The target is a type II toxin-antitoxin system RelE/ParE family toxin from a Marinimicrobia bacterium.

Target sequence: MSRKKGDREKQIEDSKMRWLTRYTDWAVKRLRFDEFDEASANEFLLKVKAEILKRFPGREKEYFLIYHRRFARILLKRGIIIELYDSNAIN

Starting nanobody binder, numbered sequentially along the chain: QVQLQESGGGLVQAGGSLRLSCAKSGRNFYPALVGWFRQAPGKEREFVAAIYWLVGSTNYADSVKGRFTILRDKGMNTAYLQMNSLEPEDTAVYYCAASETLYQGEEYYEFWGQGTQVTVSS

In silico complex, binder last:
Amino acid sequence: MSRKKGDREKQIEDSKMRWLTRYTDWAVKRLRFDEFDEASANEFLLKVKAEILKRFPGREKEYFLIYHRRFARILLKRGIIIELYDSNAIN
Amino acid sequence: QVQLQESGGGLVQAGGSLRLSCAKSGRNFYPALVGWFRQAPGKEREFVAAIYWLVGSTNYADSVKGRFTILRDKGMNTAYLQMNSLEPEDTAVYYCAASETLYQGEEYYEFWGQGTQVTVSS
Repeated sequence: MSRKKGDREKQIEDSKMRWLTRYTDWAVKRLRFDEFDEASANEFLLKVKAEILKRFPGREKEYFLIYHRRFARILLKRGIIIELYDSNAIN
Repeated sequence: QVQLQESGGGLVQAGGSLRLSCAKSGRNFYPALVGWFRQAPGKEREFVAAIYWLVGSTNYADSVKGRFTILRDKGMNTAYLQMNSLEPEDTAVYYCAASETLYQGEEYYEFWGQGTQVTVSS
């Protein structure tokens, strides 16, 4: 039974990566094409952050560096400036 | 304006080891996926290894499993490829690549280094 533990852990991790791939692709499409103002953009980003960090707990710093900044750039190109709320820090 | 720079290539005997590094330039760029590819003379460029930047999960080509390890530093600024038990068939130019997406195909990587030569003598 324990001889298969490493394969199961890899399979679970692979499944989470496939989910992350599709979810972030979906989120980027929403950010590029849906109608937003600053309030609705922030609300959407909070939902996306919550869904990702639910599946990858303890990765708040990595999420901010990799995804939050990317999402903020997408919105900025559309003229939508969002609050940097992940750490309540203004950079 | 993102640039990737490989280093650590060189000449090594069969059975030996090398560590390649991939440093990014340009502040505030953090990819979702970093990969290593290689191209031997007369062959198409092929996948070697990738690391998911969020969690550090890895994938490897079958030909390098158990011999190569892809890593990232704690600060998330540098990727490494530790290459052990090198064989002459590993001789190639090694390229670092990065993507803001997690799609695996070579065509999805937006940023590429210029490559570093690894030569494994028999």

All structures and outcomes here are computed rather than measured.

## Trial 1: CDR1

Binder N28 grazes target R69 and R73, and P31 grazes target I66. What is your verdict on N28→W with P31→I: tighter, looser or the same binding?

Result: Looser, by prediction. The starting design remains the baseline.

Both new side chains only skim the target, while binder Y30 shifts from target L65 and I66 to R70 and R73. The mutations may reshape the loop unfavorably.

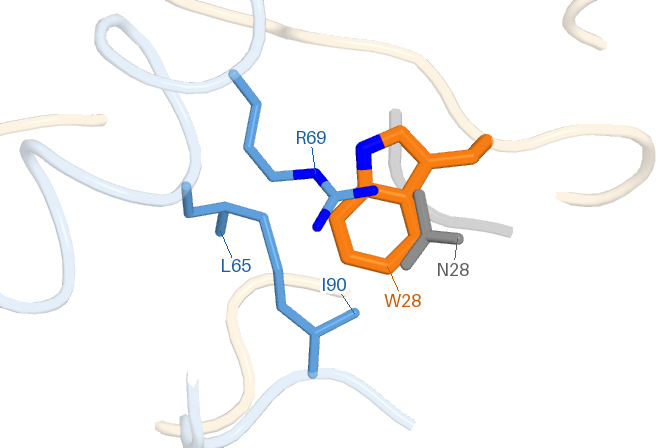
N28→W near target L65, R69 and I90, with the old side chain gray, the new one orange and target residues blue. In every panel, a dashed line is a polar contact in that particular model; the text goes by what most predictions agree on, which may be fewer bonds.

## Trial 2: CDR2 and CDR3

Binder S57 hydrogen-bonds to target E13, while E100 contacts target R70 and forms a salt bridge with R73. Is S57→K with E100→Y an upgrade?

Result: No, a large predicted downgrade.

K57 pairs with target D14, but the E13 hydrogen bond, the R73 bridge and a backbone bond to R70 disappear. Removing an acid beside two arginines may be costly.

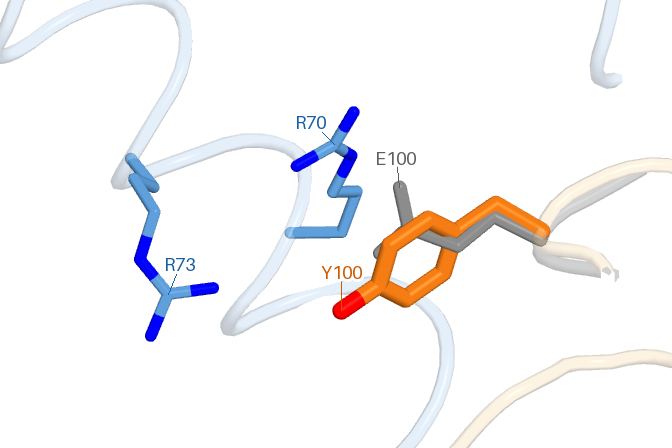
E100→Y beside target R70 and R73.

## Trial 3: CDR2 and CDR3

Binder W53 rests on target I66, and L102 on target L20 and T21. How would you rate W53→Q with L102→E: helps, hurts or neutral?

Result: Helps, in the model. Both mutations enter the baseline.

Both residues keep their packing, and E102 adds a hydrogen bond to target Y67. Binder L54 trades target I66 for L20 and Y67. Glutamate may fit because its stem packs while its tip accepts a bond.

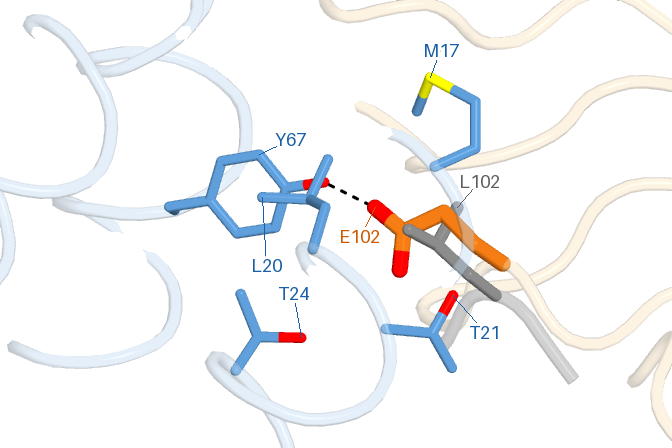
L102→E among target M17, L20, T21, T24 and Y67.

## Trial 4: CDR1

Binder R27 brushes target R69, and Y30 lies against target L65 and I66. Is R27→K with Y30→P good or bad for binding?

Result: Bad, by a wide predicted margin.

P30 still meets both partners, K27 has no lasting contact, and binder F29 settles against target R69 and R73. Proline may distort the loop or cover less surface than an aromatic ring.

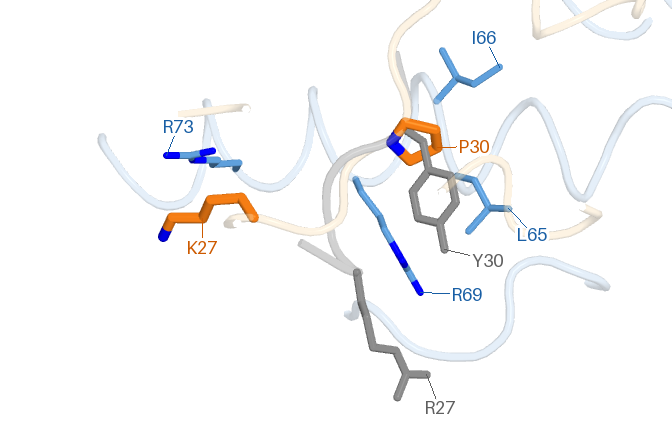
Y30→P and R27→K near target L65, I66, R69 and R73.

## Trial 5: CDR2 and CDR3

Binder Q53 touches target I66, while E102 touches target L20 and T21 and bonds to Y67. Does Q53→I with E102→L make the nanobody bind better?

Result: No, it is predicted to bind worse.

Both positions keep their packing, but the Y67 bond goes, and binder M76 leaves target I66. The lost bond may matter, though isoleucine could equally be responsible.

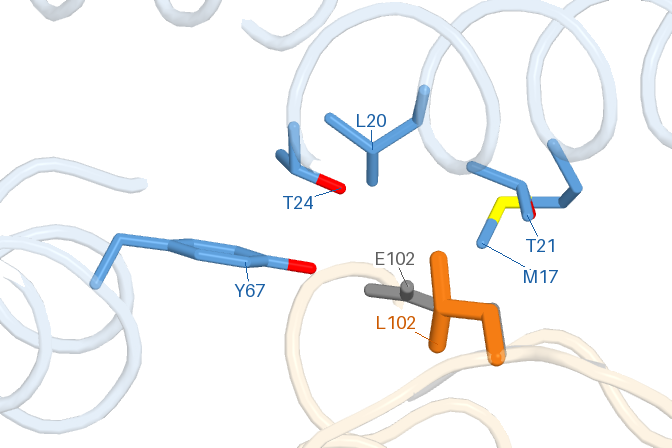
E102→L among target M17, L20, T21, T24 and Y67.

## Trial 6: CDR2 and CDR3

Binder L54 nestles among target L20, F56, E62, Y63 and Y67, and Y103 leans on target T21. Is binding tighter, looser or the same after L54→D with Y103→Q?

Result: Far looser, as computed.

No reliable bound arrangement emerges. A likely cause is placing a negative charge in a mostly hydrophobic pocket beside target E62.

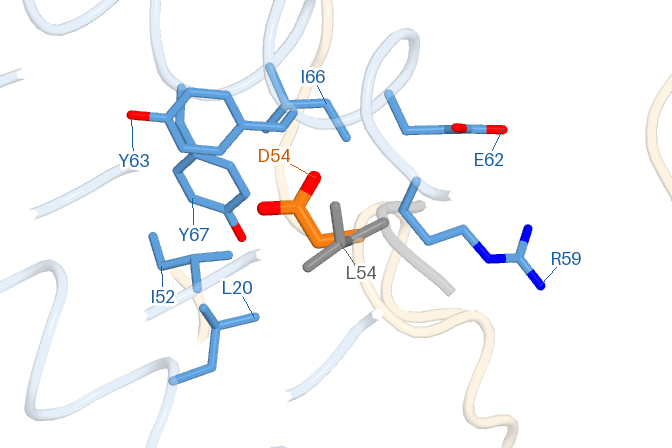
L54→D laid onto the baseline pose, near target L20, E62, Y63 and Y67.

## Trial 7: CDR3

Binder T101 just reaches target R70, and Y103 sits against target T21. Is T101→G with Y103→R an upgrade?

Result: Yes, a predicted upgrade. Both mutations join the baseline.

R103 forms a salt bridge with target D25, binder E102 gains a hydrogen bond to target T24, and binder A32 meets target Y67. Charge pairing plausibly helps, and glycine may let the loop settle.

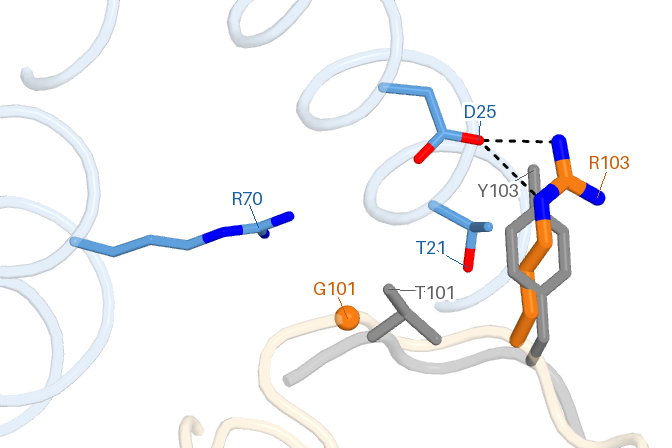
Y103→R and T101→G near target T21, D25 and R70.

## Trial 8: CDR1 and CDR3

Binder N28 hydrogen-bonds to target R69, and E102 to target T24 and Y67. Does N28→D with E102→L help, hurt or come out neutral?

Result: Neutral, by prediction. The baseline stays.

D28 forms a salt bridge with R69, while L102 loses both bonds but still touches target L20 and T21. Either the effects cancel, or those bonds matter little.

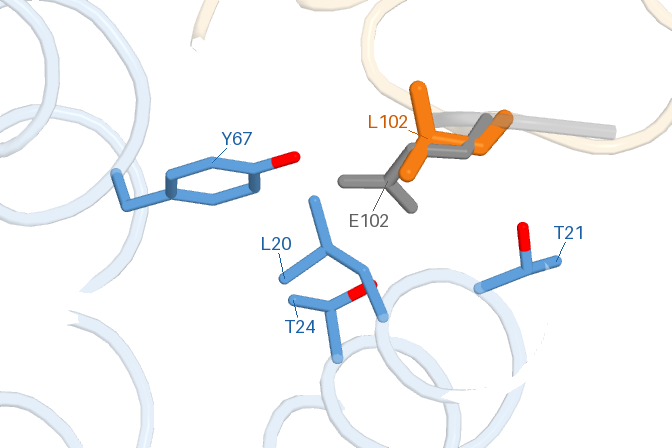
E102→L beside target L20, T21, T24 and Y67.

## Trial 9: CDR2

Binder V55 contacts target M17 and F56, and N59 hydrogen-bonds to target K10. Good or bad for binding: V55→I with N59→E?

Result: Neither, in the model, so neither mutation is kept.

I55 also reaches target E13 and R59, but E59 fails to hold K10 despite its opposite charge. Added packing may offset the lost bond.

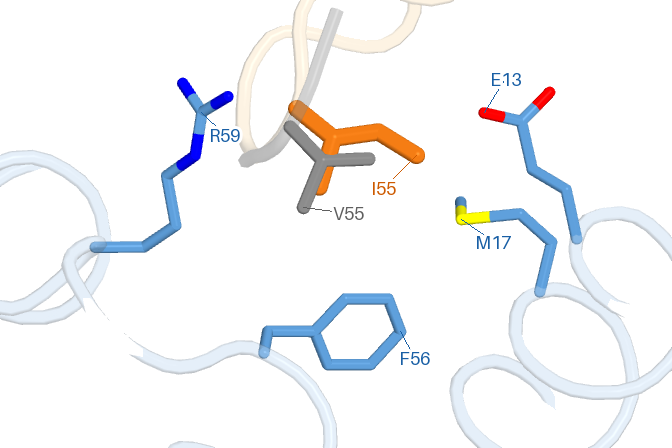
V55→I near target E13, M17, F56 and R59.

## Trial 10: CDR1 and CDR3

Binder N28 bonds to target R69, and E102 to target T24 and Y67. Does N28→D with E102→D improve binding?

Result: No, predicted binding stays about the same. The baseline holds.

The shorter D102 keeps the Y67 bond and exchanges the T24 bond for a backbone bond with target T21, apparently an adequate substitute. This time D28 only grazes target R69 and R73.

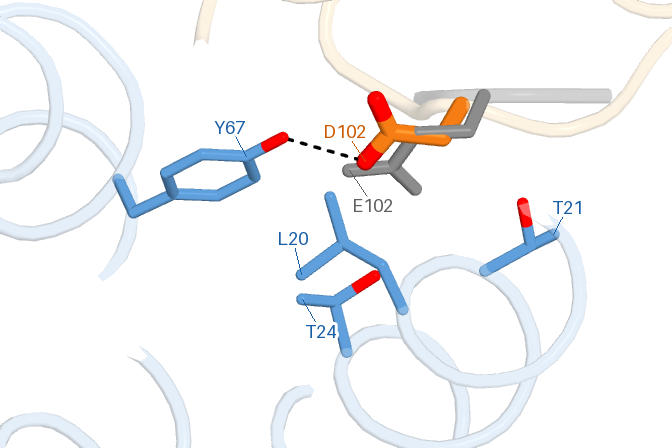
E102→D beside target L20, T21, T24 and Y67.

## Trial 11: CDR2

Binder L54 occupies the pocket around target L20, F56 and Y67, and N59 bonds to target K10. Your verdict on L54→N with N59→W: tighter, looser or the same?

Result: Much looser, by prediction.

The binder cannot be placed with confidence. Together with trial 6, this suggests that the pocket disfavors polar side chains even without a charge, although neither trial changes L54 alone.

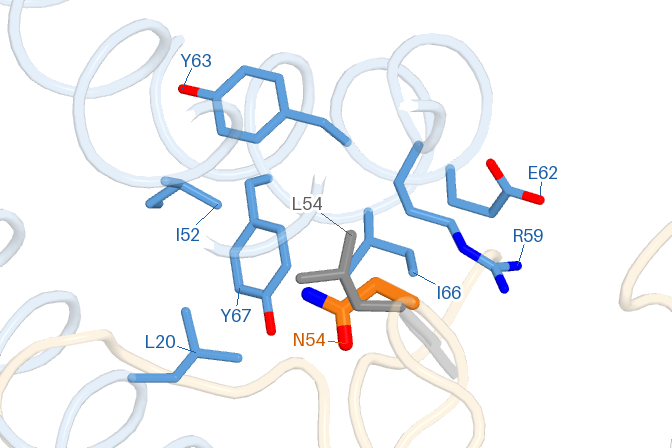
L54→N laid onto the baseline pose, near target L20, R59, E62, Y63 and Y67.

## Trial 12: CDR1

Binder N28 bonds to target R69, and Y30 covers target L65 and I66. Is N28→G with Y30→F an upgrade?

Result: No, more of a predicted sidegrade, and it is not kept.

F30 retains only L65, and G28 gives up the R69 bond. That bond and the tyrosine hydroxyl both seem dispensable.

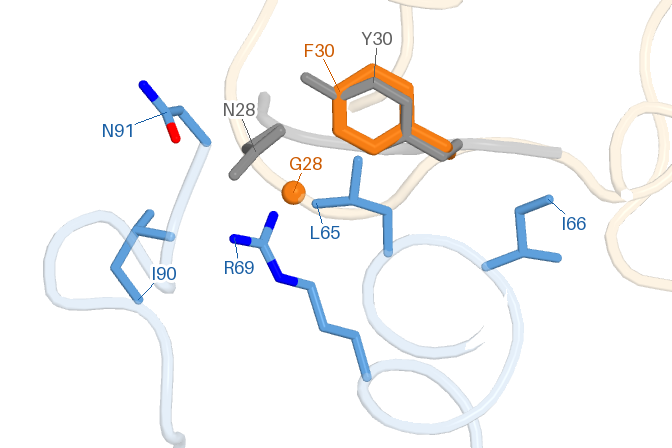
Y30→F and N28→G near target L65, I66 and R69.

## Trial 13: CDR1 and CDR2

Binder N28 and N59 hydrogen-bond to target R69 and K10, respectively. How do you rate N28→Q with N59→Y: helps, hurts or neutral?

Result: Neutral, as computed. The baseline is unchanged.

Both original bonds go, but Y59 lies against target K10 and D14 and hydrogen-bonds to D14, perhaps an even trade.

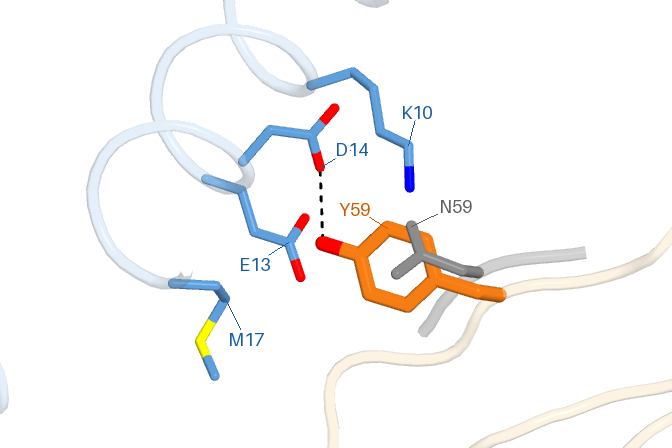
N59→Y near target K10, E13, D14 and M17.

## Trial 14: CDR2

Binder Q53 rests against target I66, and S57 hydrogen-bonds to target E13. Is Q53→W with S57→A good or bad for binding?

Result: Bad, the prediction says.

W53 merely brushes target E62 and I66. A57 touches target E13 and M17 but lacks the hydroxyl for the bond. Several contacts elsewhere vanish, so tryptophan's bulk may shift the fit.

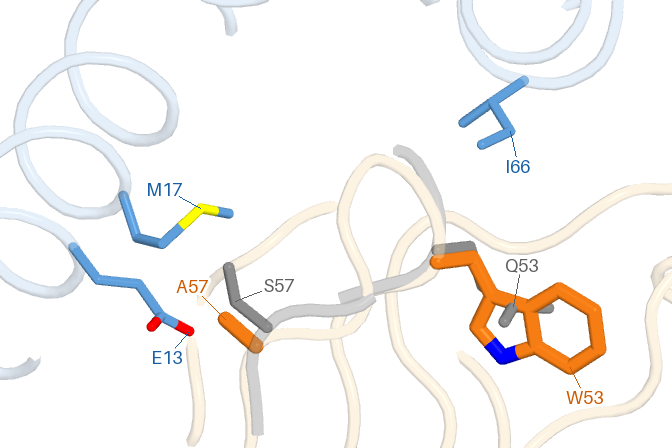
S57→A and Q53→W near target E13, M17 and I66.

## Trial 15: CDR1 and CDR2

Binder F29 skims target R73, and Y52 presses on target M17. Does F29→L with Y52→D make the nanobody bind better?

Result: No, it is expected to bind far worse.

The modelled complex is too uncertain to show contacts. Replacing an aromatic ring with a small acid beside hydrophobic methionine is a plausible cause.

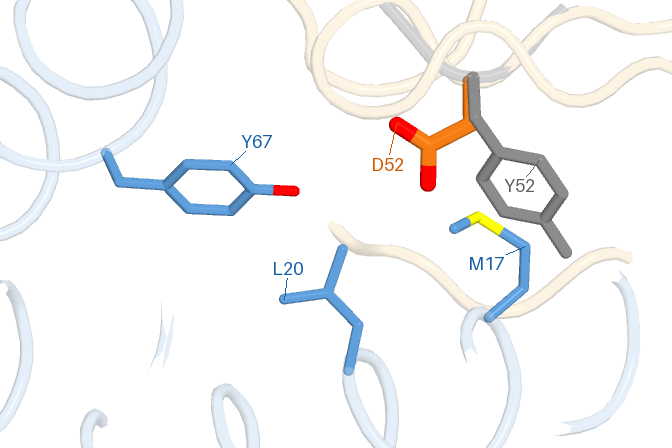
Y52→D laid onto the baseline pose, near target M17, L20 and Y67.

## Trial 16: CDR1 and CDR2

Binder F29 skims target R73, and V55 contacts target M17 and F56. Tighter, looser or the same: F29→Y with V55→N?

Result: Tighter, by prediction. Both mutations enter the baseline.

Y29 still hardly reaches R73, and N55 keeps only F56. Binder E100 gains a salt bridge with target R70, which may contribute, but the mutated residues' own contacts do not explain the gain.

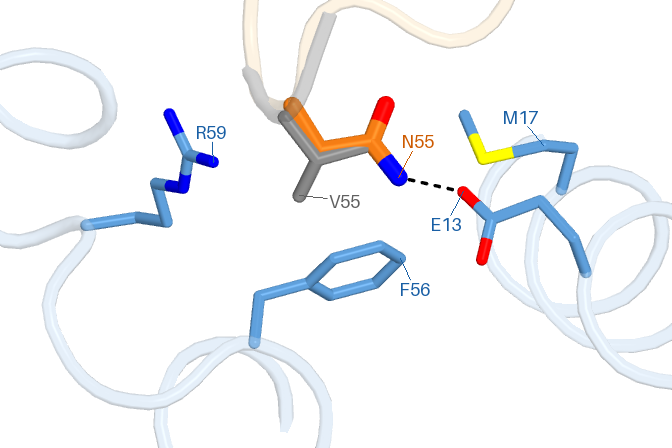
V55→N near target E13, M17, F56 and R59.

## What the target favors

The best design carries F29→Y, W53→Q, V55→N, T101→G, L102→E and Y103→R. It has a confidently modelled interface and is predicted to bind far better than the start.

Final sequence: QVQLQESGGGLVQAGGSLRLSCAKSGRNYYPALVGWFRQAPGKEREFVAAIYQLNGSTNYADSVKGRFTILRDKGMNTAYLQMNSLEPEDTAVYYCAASEGERQGEEYYEFWGQGTQVTVSS

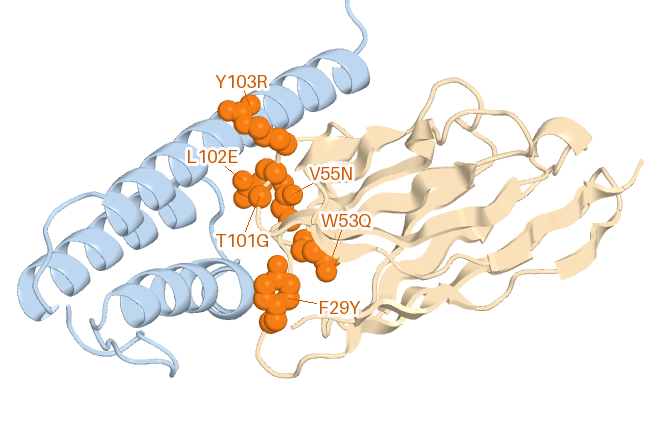
The final complex, with the target pale blue, the binder pale orange and side chains that differ from the start as orange spheres.

Because the mutations come in pairs, individual roles are inferred. The predictions favor a hydrophobic center: leucine at binder 54 among target L20, F56 and Y67, an aromatic ring at 52 against target M17, and another at 30 against target L65 and I66.

Around it they favor polar partners: an acid at binder 100 for target R70, and arginine at 103 for target D25, together with glycine at 101. Either acid at 102 bonds to target Y67, though leucine is tolerated alongside N28→D. Designs with glutamine at binder 53 fare better than those with tryptophan or isoleucine, while 28 and 59 accept several side chains.

The predictions argue against small polar residues at binder 54, aspartate at 52, proline at 30, and removing the acid at 100 while placing lysine at 57.